# Nanobody recognition of a helix-and-loop surface on SRP19

How does a binder cover a hydrophobic patch that has charges of both signs around it? This site on the signal recognition particle 19 kDa protein (SRP19) from Thermocladium sets leucine, isoleucine and valine among arginines and acidic residues, beside loops whose backbone needs hydrogen-bond partners. The structures and binding effects described here are model predictions, and experiments might show something different.

Target sequence: MRGLMRRNRLIVWRVNLAAIPRRRGRAVPKNLAIKDPSLEEIANAMRRLGLEPETHPEKRYPSLWFDESVNGYVSAVKSEDVKRRRILIEIARIIKTSREAEARS

Starting nanobody: QVQLVESGGGLAQAGGSLRLSCAASGRTDSPTLVAWFRQPPGKEREFVAAGFVFSSRTYYADSVKGRFTISRDNAKNTVYLQMNSLKPEDTAVYYCAAQEVVGSLGAESFDYWGQGTQVTVSS

The predicted pose of the binder on its target:
Amino acid sequence: MRGLMRRNRLIVWRVNLAAIPRRRGRAVPKNLAIKDPSLEEIANAMRRLGLEPETHPEKRYPSLWFDESVNGYVSAVKSEDVKRRRILIEIARIIKTSREAEARS
Amino acid sequence: QVQLVESGGGLAQAGGSLRLSCAASGRTDSPTLVAWFRQPPGKEREFVAAGFVFSSRTYYADSVKGRFTISRDNAKNTVYLQMNSLKPEDTAVYYCAAQEVVGSLGAESFDYWGQGTQVTVSS
């Protein structure tokens, strides 16, 4: 739990992949952003990349103020040799491809 | 499209060591899992070891655990198989293989294959 042992833990918030302004938390290019990404989609993409995801749905506020489409994150332990941004881009690509495949079936 | 080229094979004596290399070219950012398989003379291809690109997880066949180590150099787009304490039964053609999306460790789940490198271990 101390300091350096935690730098390999990847945390991916729904906002990090979402089709929202960068200043509100998007961390992927606009052309890879996902409309209303789900925690299940993120976790499934992580499994396809060989990660072991843990899903953390957020505590709900009494909440007409908050857009549930941006709540929650998924975490996994990543290789020290791979940067978070590369994994975010790959997650976004997998989700887009999966949605396109479902739309055709 | 990823091309895989194995190297480092050759002759070794029992108890010796060899290091195999698998160099990737082309779309080198696409693999998620890289594995070594081997085909002993007159036998079917069998799994040896695998390493994930995005995590530190590795898998080894029971016959090589403690003797073989898979590792990766991302700057060189190269995966290695360090083979120590070699035995005559390690004699085989060794193949590097890769998956773009993680599936099973069965050979049928690997999209890309190298041409192989011969390892011969004398008694």
């Amino acid at each position: 739990m101390r300091g350096l042992m935690r730098r390999n833990r990847l945390i991916v918030w729904r906002v990090n992949l979402a089709a929202i302004p960068r200043r509100r938390g998007r961390a992927v290019p606009k052309n890879l952003a996902i409309k209303d990404p789900s925690l299940e989609e993120i976790a499934n993409a992580m499994r396809r990349l060989g990660l072991e995801p843990e899903t953390h749905p957020e505590k709900r506020y009494p909440s007409l103020w908050f857009d549930e489409s941006v709540n929650g994150y998924v975490s996994a332990v990543k290789s020290e040799d791979v940067k978070r941004r590369r994994i975010l881009i790959e997650i976004a690509r997998i989700i887009k491809t999966s949605r396109e495949a479902e739309a055709r079936s | 499209q990823v091309q895989l080229v194995e190297s480092g094979g050759g002759l070794a004596q029992a108890g010796g060591s060899l290091r195999l290399s698998c160099a990737a070219s082309g779309r080198t950012d696409s693999p998620t899992l890289v594995a070594w398989f081997r085909q002993p003379p007159g036998k079917e291809r069998e799994f040896v070891a695998a390493g994930f690109v995005f995590s530190s997880r590795t898998y080894y066949a029971d016959s090589v655990k403690g003797r073989f180590t898979i590792s990766r150099d991302n700057a060189k787009n190269t995966v290695y198989l360090q083979m120590n304490s070699l035995k005559p039964e390690d004699t085989a053609v060794y193949y590097c293989a890769a998956q773009e999306v993680v599936g099973s460790l069965g050979a049928e789940s690997f999209d890309y294959w190298g041409q192989g490198t011969q390892v011969t271990v004398s008694s």

Residues are numbered sequentially along each chain, without an antibody numbering scheme. In the starting complex, the binder's CDR2 places F54 among the target's nonpolar side chains, F52 against target G50 and R57 beside target E52. CDR3 meets target R48 through V101 and V102, while CDR1 lies near target L49, R86 and E90. Each candidate is compared with the working design, the best one so far, which is initially the starting nanobody.

## CDR1 and the polar residues of CDR2

If the binder undergoes S56G, its complex with the target is predicted to form about as readily. Serine at this CDR2 position only grazes target S79, and glycine does the same. Binder S55 gains a backbone hydrogen bond with S79, but no clear advantage follows, so the working design keeps its serine.

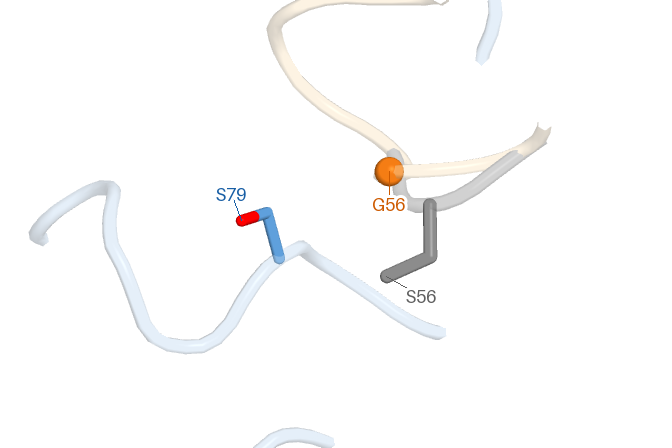
S56G beside target S79, with the old side chain in gray, the new residue in orange and the target in blue. Here and below, any dashes link polar atoms that lie close in one sampled model; a bond that most other predictions lack is treated as absent in the text.

In our computational screen, D29R is predicted to leave binding essentially unchanged. In CDR1, D29 hydrogen-bonds through its backbone to target R86 but puts a negative charge near target E90. Arginine replaces these contacts with a salt bridge to E90, while binder S30 picks up a hydrogen bond to R86. The new ion pair may only just repay the cost of shedding water. The mutation is not kept.

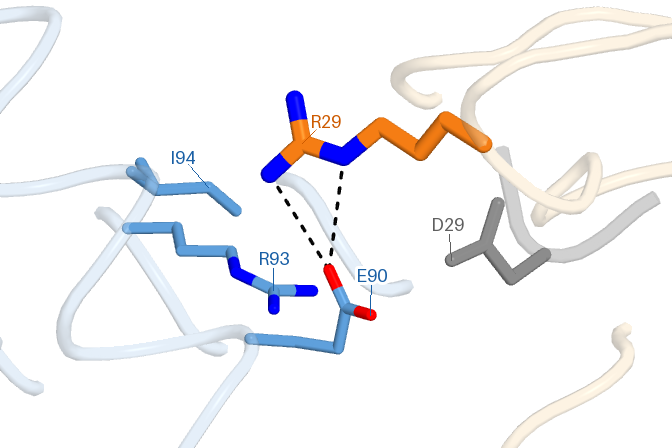
D29R near target E90, R93 and I94, with the old binder laid onto the new pose.

For S55D, the predicted direction of binding is downward. Binder S55 sits loosely between target G50 and L51 on one side and V77 to S79 on the other. Aspartate brings a negative charge close to target E52, and that repulsion plausibly outweighs a new hydrogen bond from binder framework residue N74 to the backbone of target D81. S55 stays.

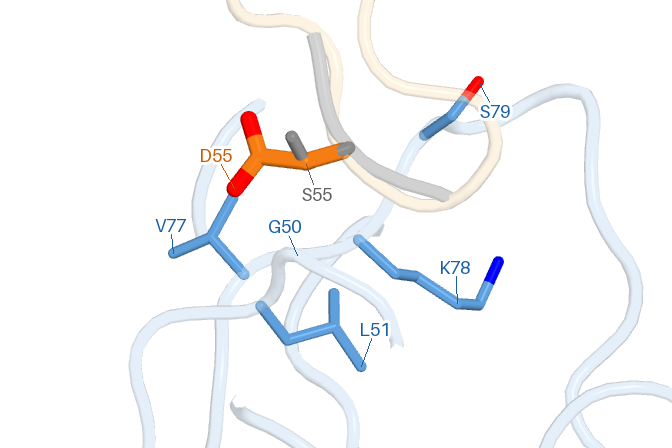
S55D among target G50, L51, V77, K78 and S79.

With S55T and R57N together, the complex is expected to form less readily. Threonine's extra methyl group comes with new packing against target L51. However, R57 lies along target E52, forms a salt bridge with it and hydrogen-bonds to the backbone of target G50, whereas the shorter, neutral asparagine holds no lasting contact. That loss is the likelier cause, though neither mutation is tested alone. Both are dropped.

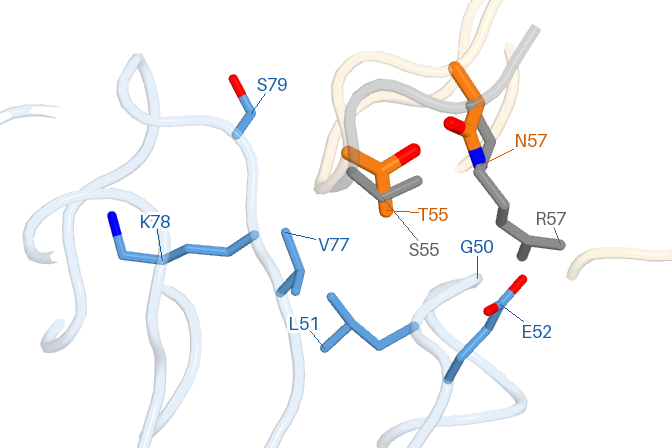
S55T and R57N with target G50, L51, E52, V77, K78 and S79.

## CDR2 between the target's loops

The pair F54S and S56L is predicted to weaken binding greatly. Binder F54 fills a pocket lined by target L49, L51, V82, R86, I87 and E90, and its backbone pairs with that of target S79. The mutated binder cannot be placed reliably on the target, so its contacts are unknown. Replacing a large ring with a small hydroxyl probably leaves the pocket unfilled, but leucine at 56 may also contribute. The candidate is set aside.

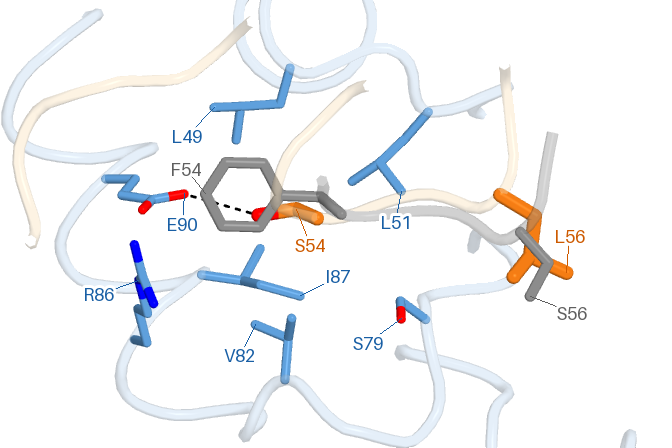
F54S and S56L with target L49, L51, S79, V82, R86, I87 and E90.

For D29N with S55G, computed binding moves downward. N29 hydrogen-bonds to target R93 in place of R86, the G55 backbone bonds to target S79, and binder N74 settles against target D81. These contacts do not explain the decline, although glycine could make CDR2 more flexible and costlier to order. Neither mutation is retained.

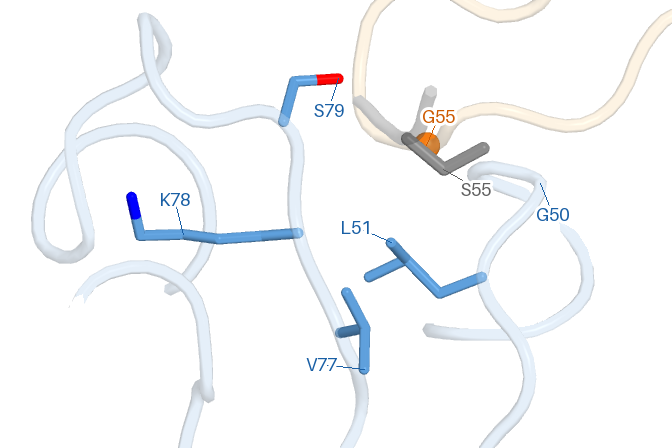
S55G among target G50, L51, V77, K78 and S79.

If the binder takes F52G, the modelled complex forms less readily. The F52 ring rests on target G50, where the lack of a side chain lets a flat group approach the backbone. Glycine in the binder gives up this contact, and binder R57 also loses its hydrogen bond to G50. This suggests that the ring both covers the target loop and helps position the arginine. F52 remains.

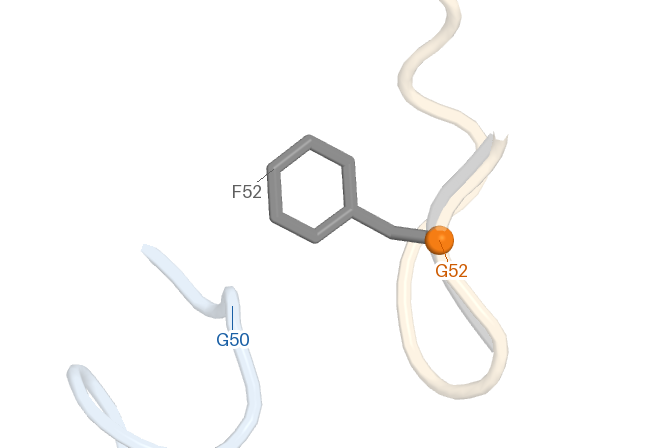
F52G opposite target G50.

Combining F54L with V102I is predicted to weaken binding sharply. Leucine still touches target L49, V82 and I87 but no longer reaches L51, R86 or E90. In CDR3, isoleucine lies against target R48 and L49 but lacks valine's backbone hydrogen bond with R48 and its contact with target G50. Binder V101 also comes away from R48. With two loops disturbed, this candidate cannot apportion the loss, and it is discarded.

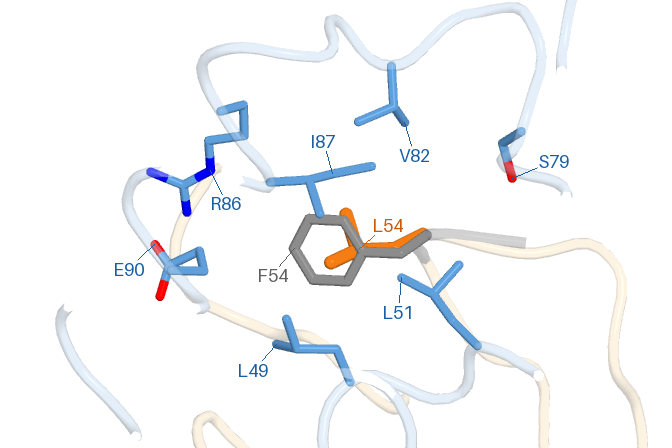
F54L with target L49, L51, S79, V82, R86, I87 and E90.

## CDR3 around target R48

For V101L, the predicted direction of binding is upward. Valine touches only target R48, while leucine keeps that contact and extends to target I94 on another helix. The longer side chain probably buries more nonpolar surface. Binder D29 also ceases to sit close to the like charge of target E90, which may help. V101L enters the working design.

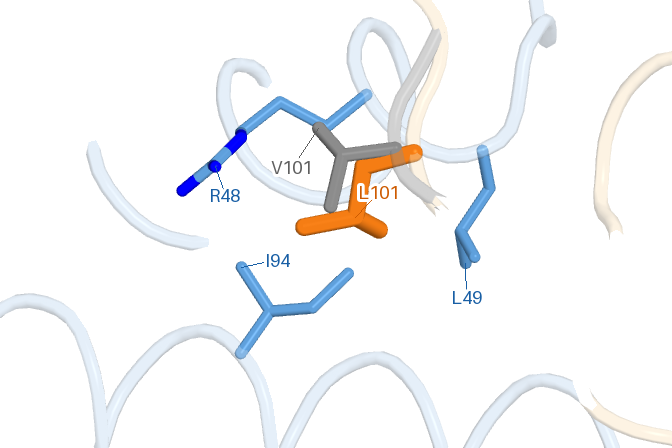
V101L beside target R48, L49 and I94.

If that design undergoes V102M, its complex is expected to form less readily. Methionine preserves both the backbone hydrogen bond with target R48 and the packing against R48 and G50, so the contacts offer no explanation. One possibility is that a flexible chain costs more to immobilize than compact valine while gaining nothing here. V102 is kept.

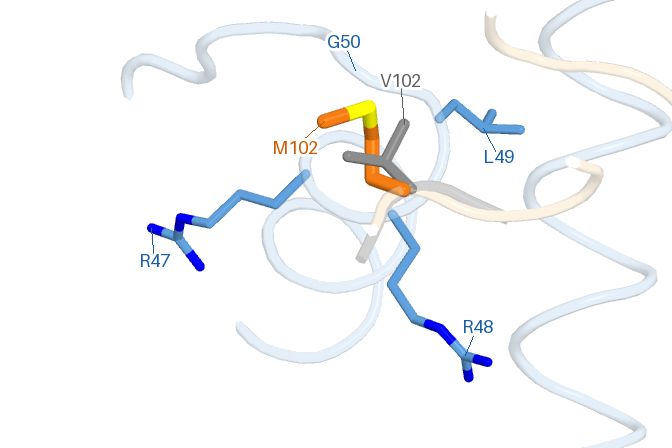
V102M along target R47, R48, L49 and G50.

## The hydrophobic pocket and its rim

V53Y is predicted to strengthen binding. Valine at this CDR2 position only brushes target S79 and V82, whereas tyrosine lies against V82 at the pocket's rim. Elsewhere, binder D29 exchanges its backbone hydrogen bond to target R86 for a salt bridge, and V102 adds a backbone hydrogen bond to target R48. Better coverage of the rim and these adjustments may both contribute. The working design now carries V53Y and V101L.

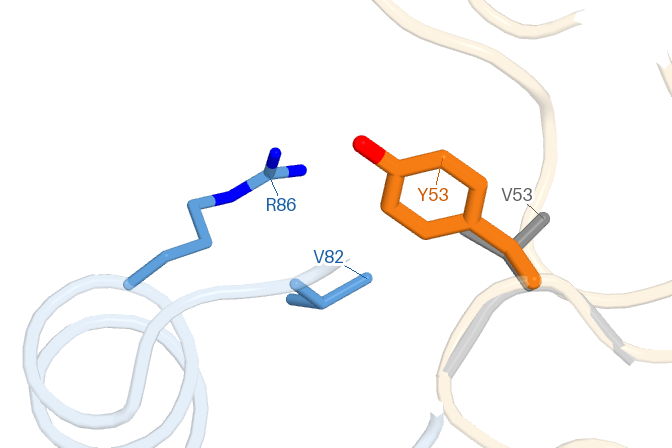
V53Y beside target V82 and R86.

For F54L alone, predicted binding moves steeply downward. Leucine retains the backbone pairing with target S79 but again loses target L51, R86 and E90, and binder V102 gives up its added hydrogen bond to target R48. This mutation is therefore enough for a large computed loss without V102I. Hydrophobicity alone apparently cannot replace the breadth of the ring, and F54 stays.

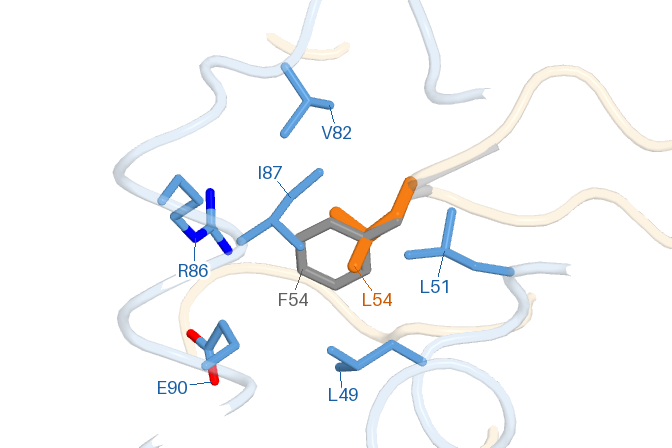
F54L among target L49, L51, V82, R86, I87 and E90.

With D29W and F54W, the complex is predicted to form far less readily. Tryptophan at 29 forfeits the salt bridge with target R86 and finds no stable partner. At 54 it keeps most of the pocket contacts but loses target L51, perhaps because the fused rings must sit differently. The two effects cannot be separated, and neither mutation is carried forward.

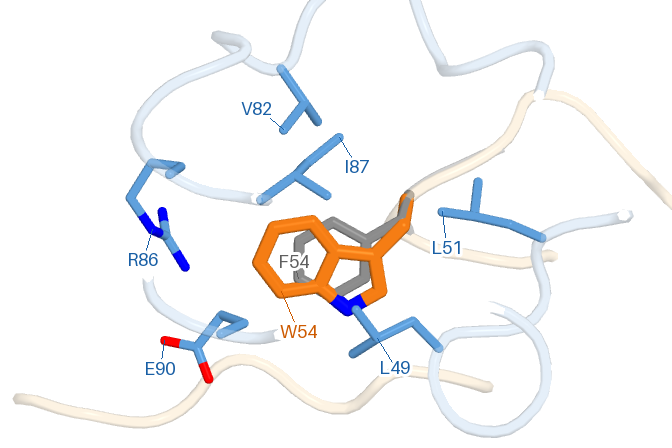
F54W among target L49, L51, V82, R86, I87 and E90.

In the screen, D29N with F54M is predicted to weaken binding greatly. Asparagine touches target R86 but has no charge for a salt bridge. Methionine reaches target L49, L51 and I87 while missing V82, R86 and E90. Incomplete filling of the pocket would fit the leucine result, although D29N may share responsibility. The working design is unchanged.

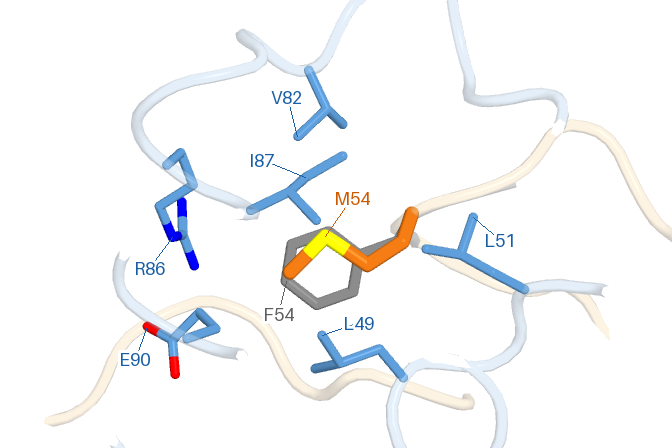
F54M among target L49, L51, V82, R86, I87 and E90.

## Contacts around target L49 and S79

For T32S with S56P, the computed direction of binding is upward. In CDR1, serine maintains threonine's contact with target L49. In CDR2, proline rests against target V77 and K78, where S56 only skimmed S79. The backbones of binder Y53 and F54 gain hydrogen bonds to S79, and S55 meets target L51. In exchange, the D29 salt bridge with target R86 and an S55 hydrogen bond to target G50 disappear. Proline's restricted backbone may hold CDR2 in a suitable shape, but this candidate does not isolate its effect. Both mutations join the working design.

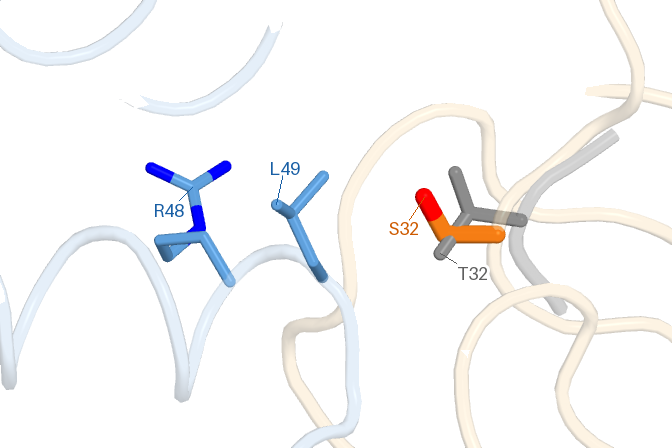
T32S beside target R48 and L49.

If the binder then takes F54I and V102L, its complex is expected to form far less readily. Isoleucine keeps the hydrogen bonds to target S79 but loses target V82, R86 and E90. Leucine at 102 loses target G50 and a hydrogen bond to R48, and binder S32 leaves target L49. New contacts between binder S55 and G50 do not appear to compensate. Either side chain may be a poorer fit, and both mutations are dropped.

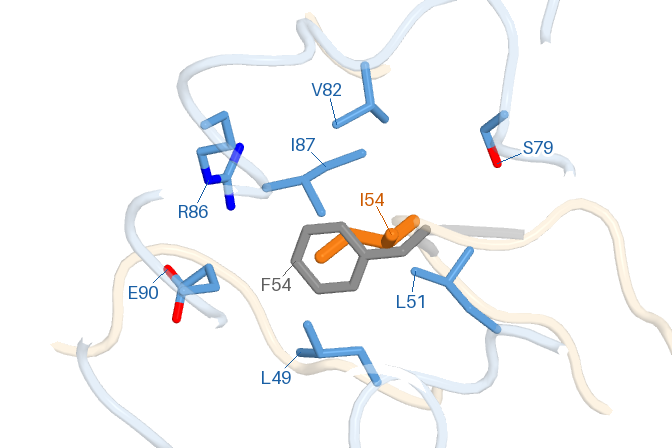
F54I with target L49, L51, S79, V82, R86, I87 and E90.

F54P is predicted to weaken binding. Proline's small ring touches target L49, V82 and I87 but falls short of L51, R86 and E90. Its backbone still bonds to target S79, while binder Y53 and S55 lose their bonds to that residue and S55 engages target G50 instead. An underfilled pocket is again plausible, though the contacts do not explain why the penalty is milder than leucine's in an earlier working design. F54 is retained.

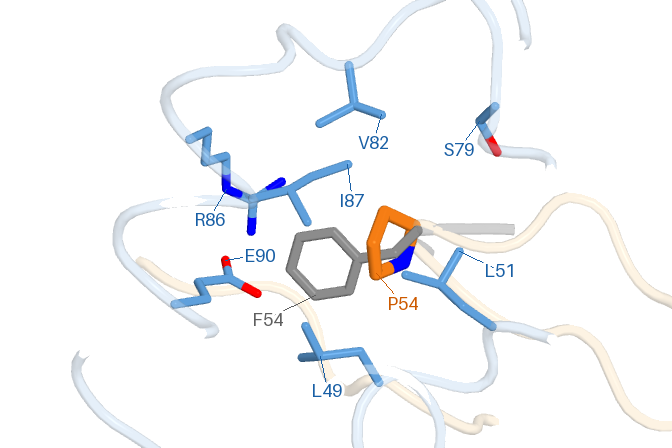
F54P with target L49, L51, S79, V82, R86, I87 and E90.

For F54Y, predicted binding shows no clear movement either way. Tyrosine loses contact with target R86 but preserves those with L49, L51, V82, I87 and E90, along with the hydrogen bonds to S79. It is the only replacement tried that spans L51, V82 and E90 together, which suggests that the pocket suits a six-membered aromatic ring. The hydroxyl brings no evident benefit, so phenylalanine stays.

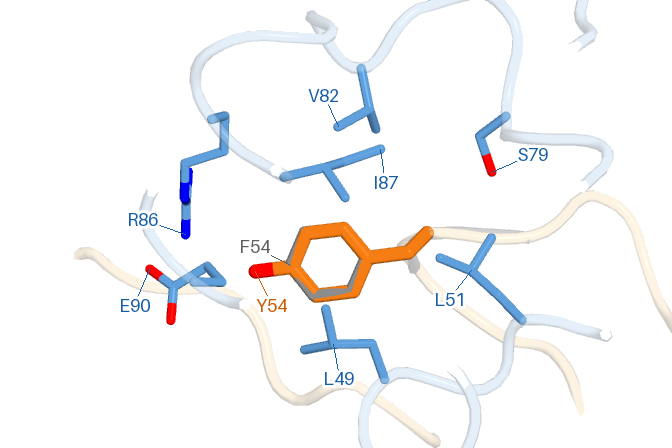
F54Y with target L49, L51, S79, V82, R86, I87 and E90.

With P56S and L101G, the modelled complex forms far less readily. Serine gives up proline's packing against target V77 and K78. The added backbone bonds from binder Y53 and F54 to target S79 vanish, as does the S55 contact with target L51. Since S32 is still present, this supports the idea that proline organizes CDR2. Glycine at 101 meanwhile loses target I94 and scarcely reaches R48. Each mutation's share of the loss is unknown, and neither is kept.

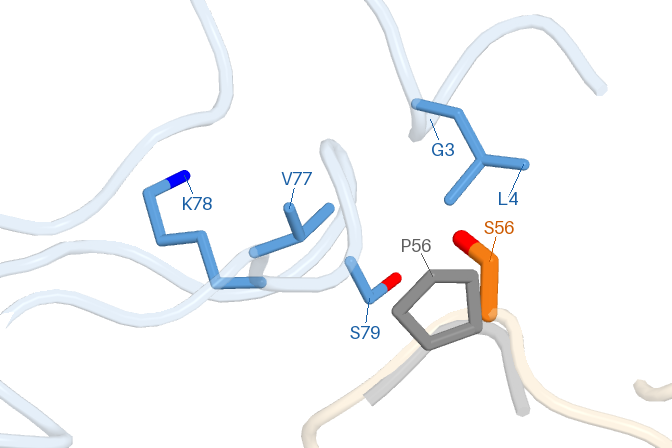
P56S with target G3, L4, V77, K78 and S79.

## The whole interface

The best design overall carries T32S, V53Y, S56P and V101L, and is predicted to bind far better than the starting nanobody.

Final sequence: QVQLVESGGGLAQAGGSLRLSCAASGRTDSPSLVAWFRQPPGKEREFVAAGFYFSPRTYYADSVKGRFTISRDNAKNTVYLQMNSLKPEDTAVYYCAAQELVGSLGAESFDYWGQGTQVTVSS

Its interface is modelled with confidence. Alongside the contacts retained above, binder Y53 hydrogen-bonds to target R86. The binder's framework also takes part: R72 forms a hydrogen bond with target S79 and a salt bridge with target D81, and N74 hydrogen-bonds to D81.

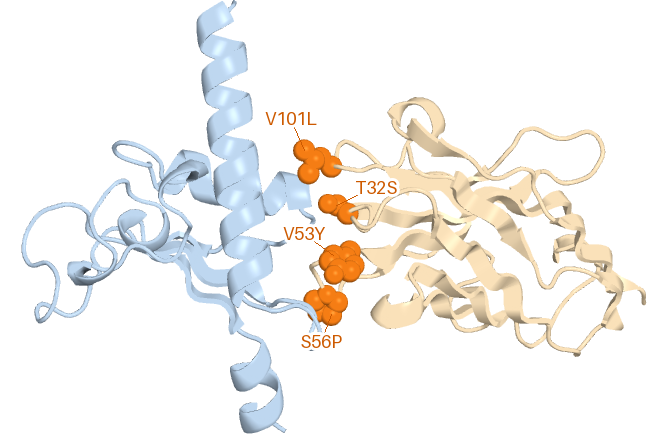
The whole final complex, with the target in pale blue, the binder in pale orange and the side chains that differ from the start as orange spheres.

The predictions favor a binder built around phenylalanine, or about equally tyrosine, at position 54, with the surrounding backbone hydrogen-bonded to target S79. Around this anchor they favor an aromatic ring at 52 over target G50, tyrosine at 53 against target V82, and arginine at 57 paired with target E52. Proline at 56, gained together with serine at 32, appears to shape CDR2 while adding packing. In CDR3, they prefer leucine at 101, long enough to reach target I94, and compact valine at 102, with its backbone bonded to target R48.

The predictions argue against aliphatic replacements at 54, a negative charge at 55, longer side chains at 102 and glycine in place of a side chain that packs against the target. Serine and tryptophan at 54 are also suspect, though each appears only in a pair. Reversing the charge at 29 brings no predicted gain, so the better prospects seem to lie in extending nonpolar contact around the pocket while preserving the backbone hydrogen bonds.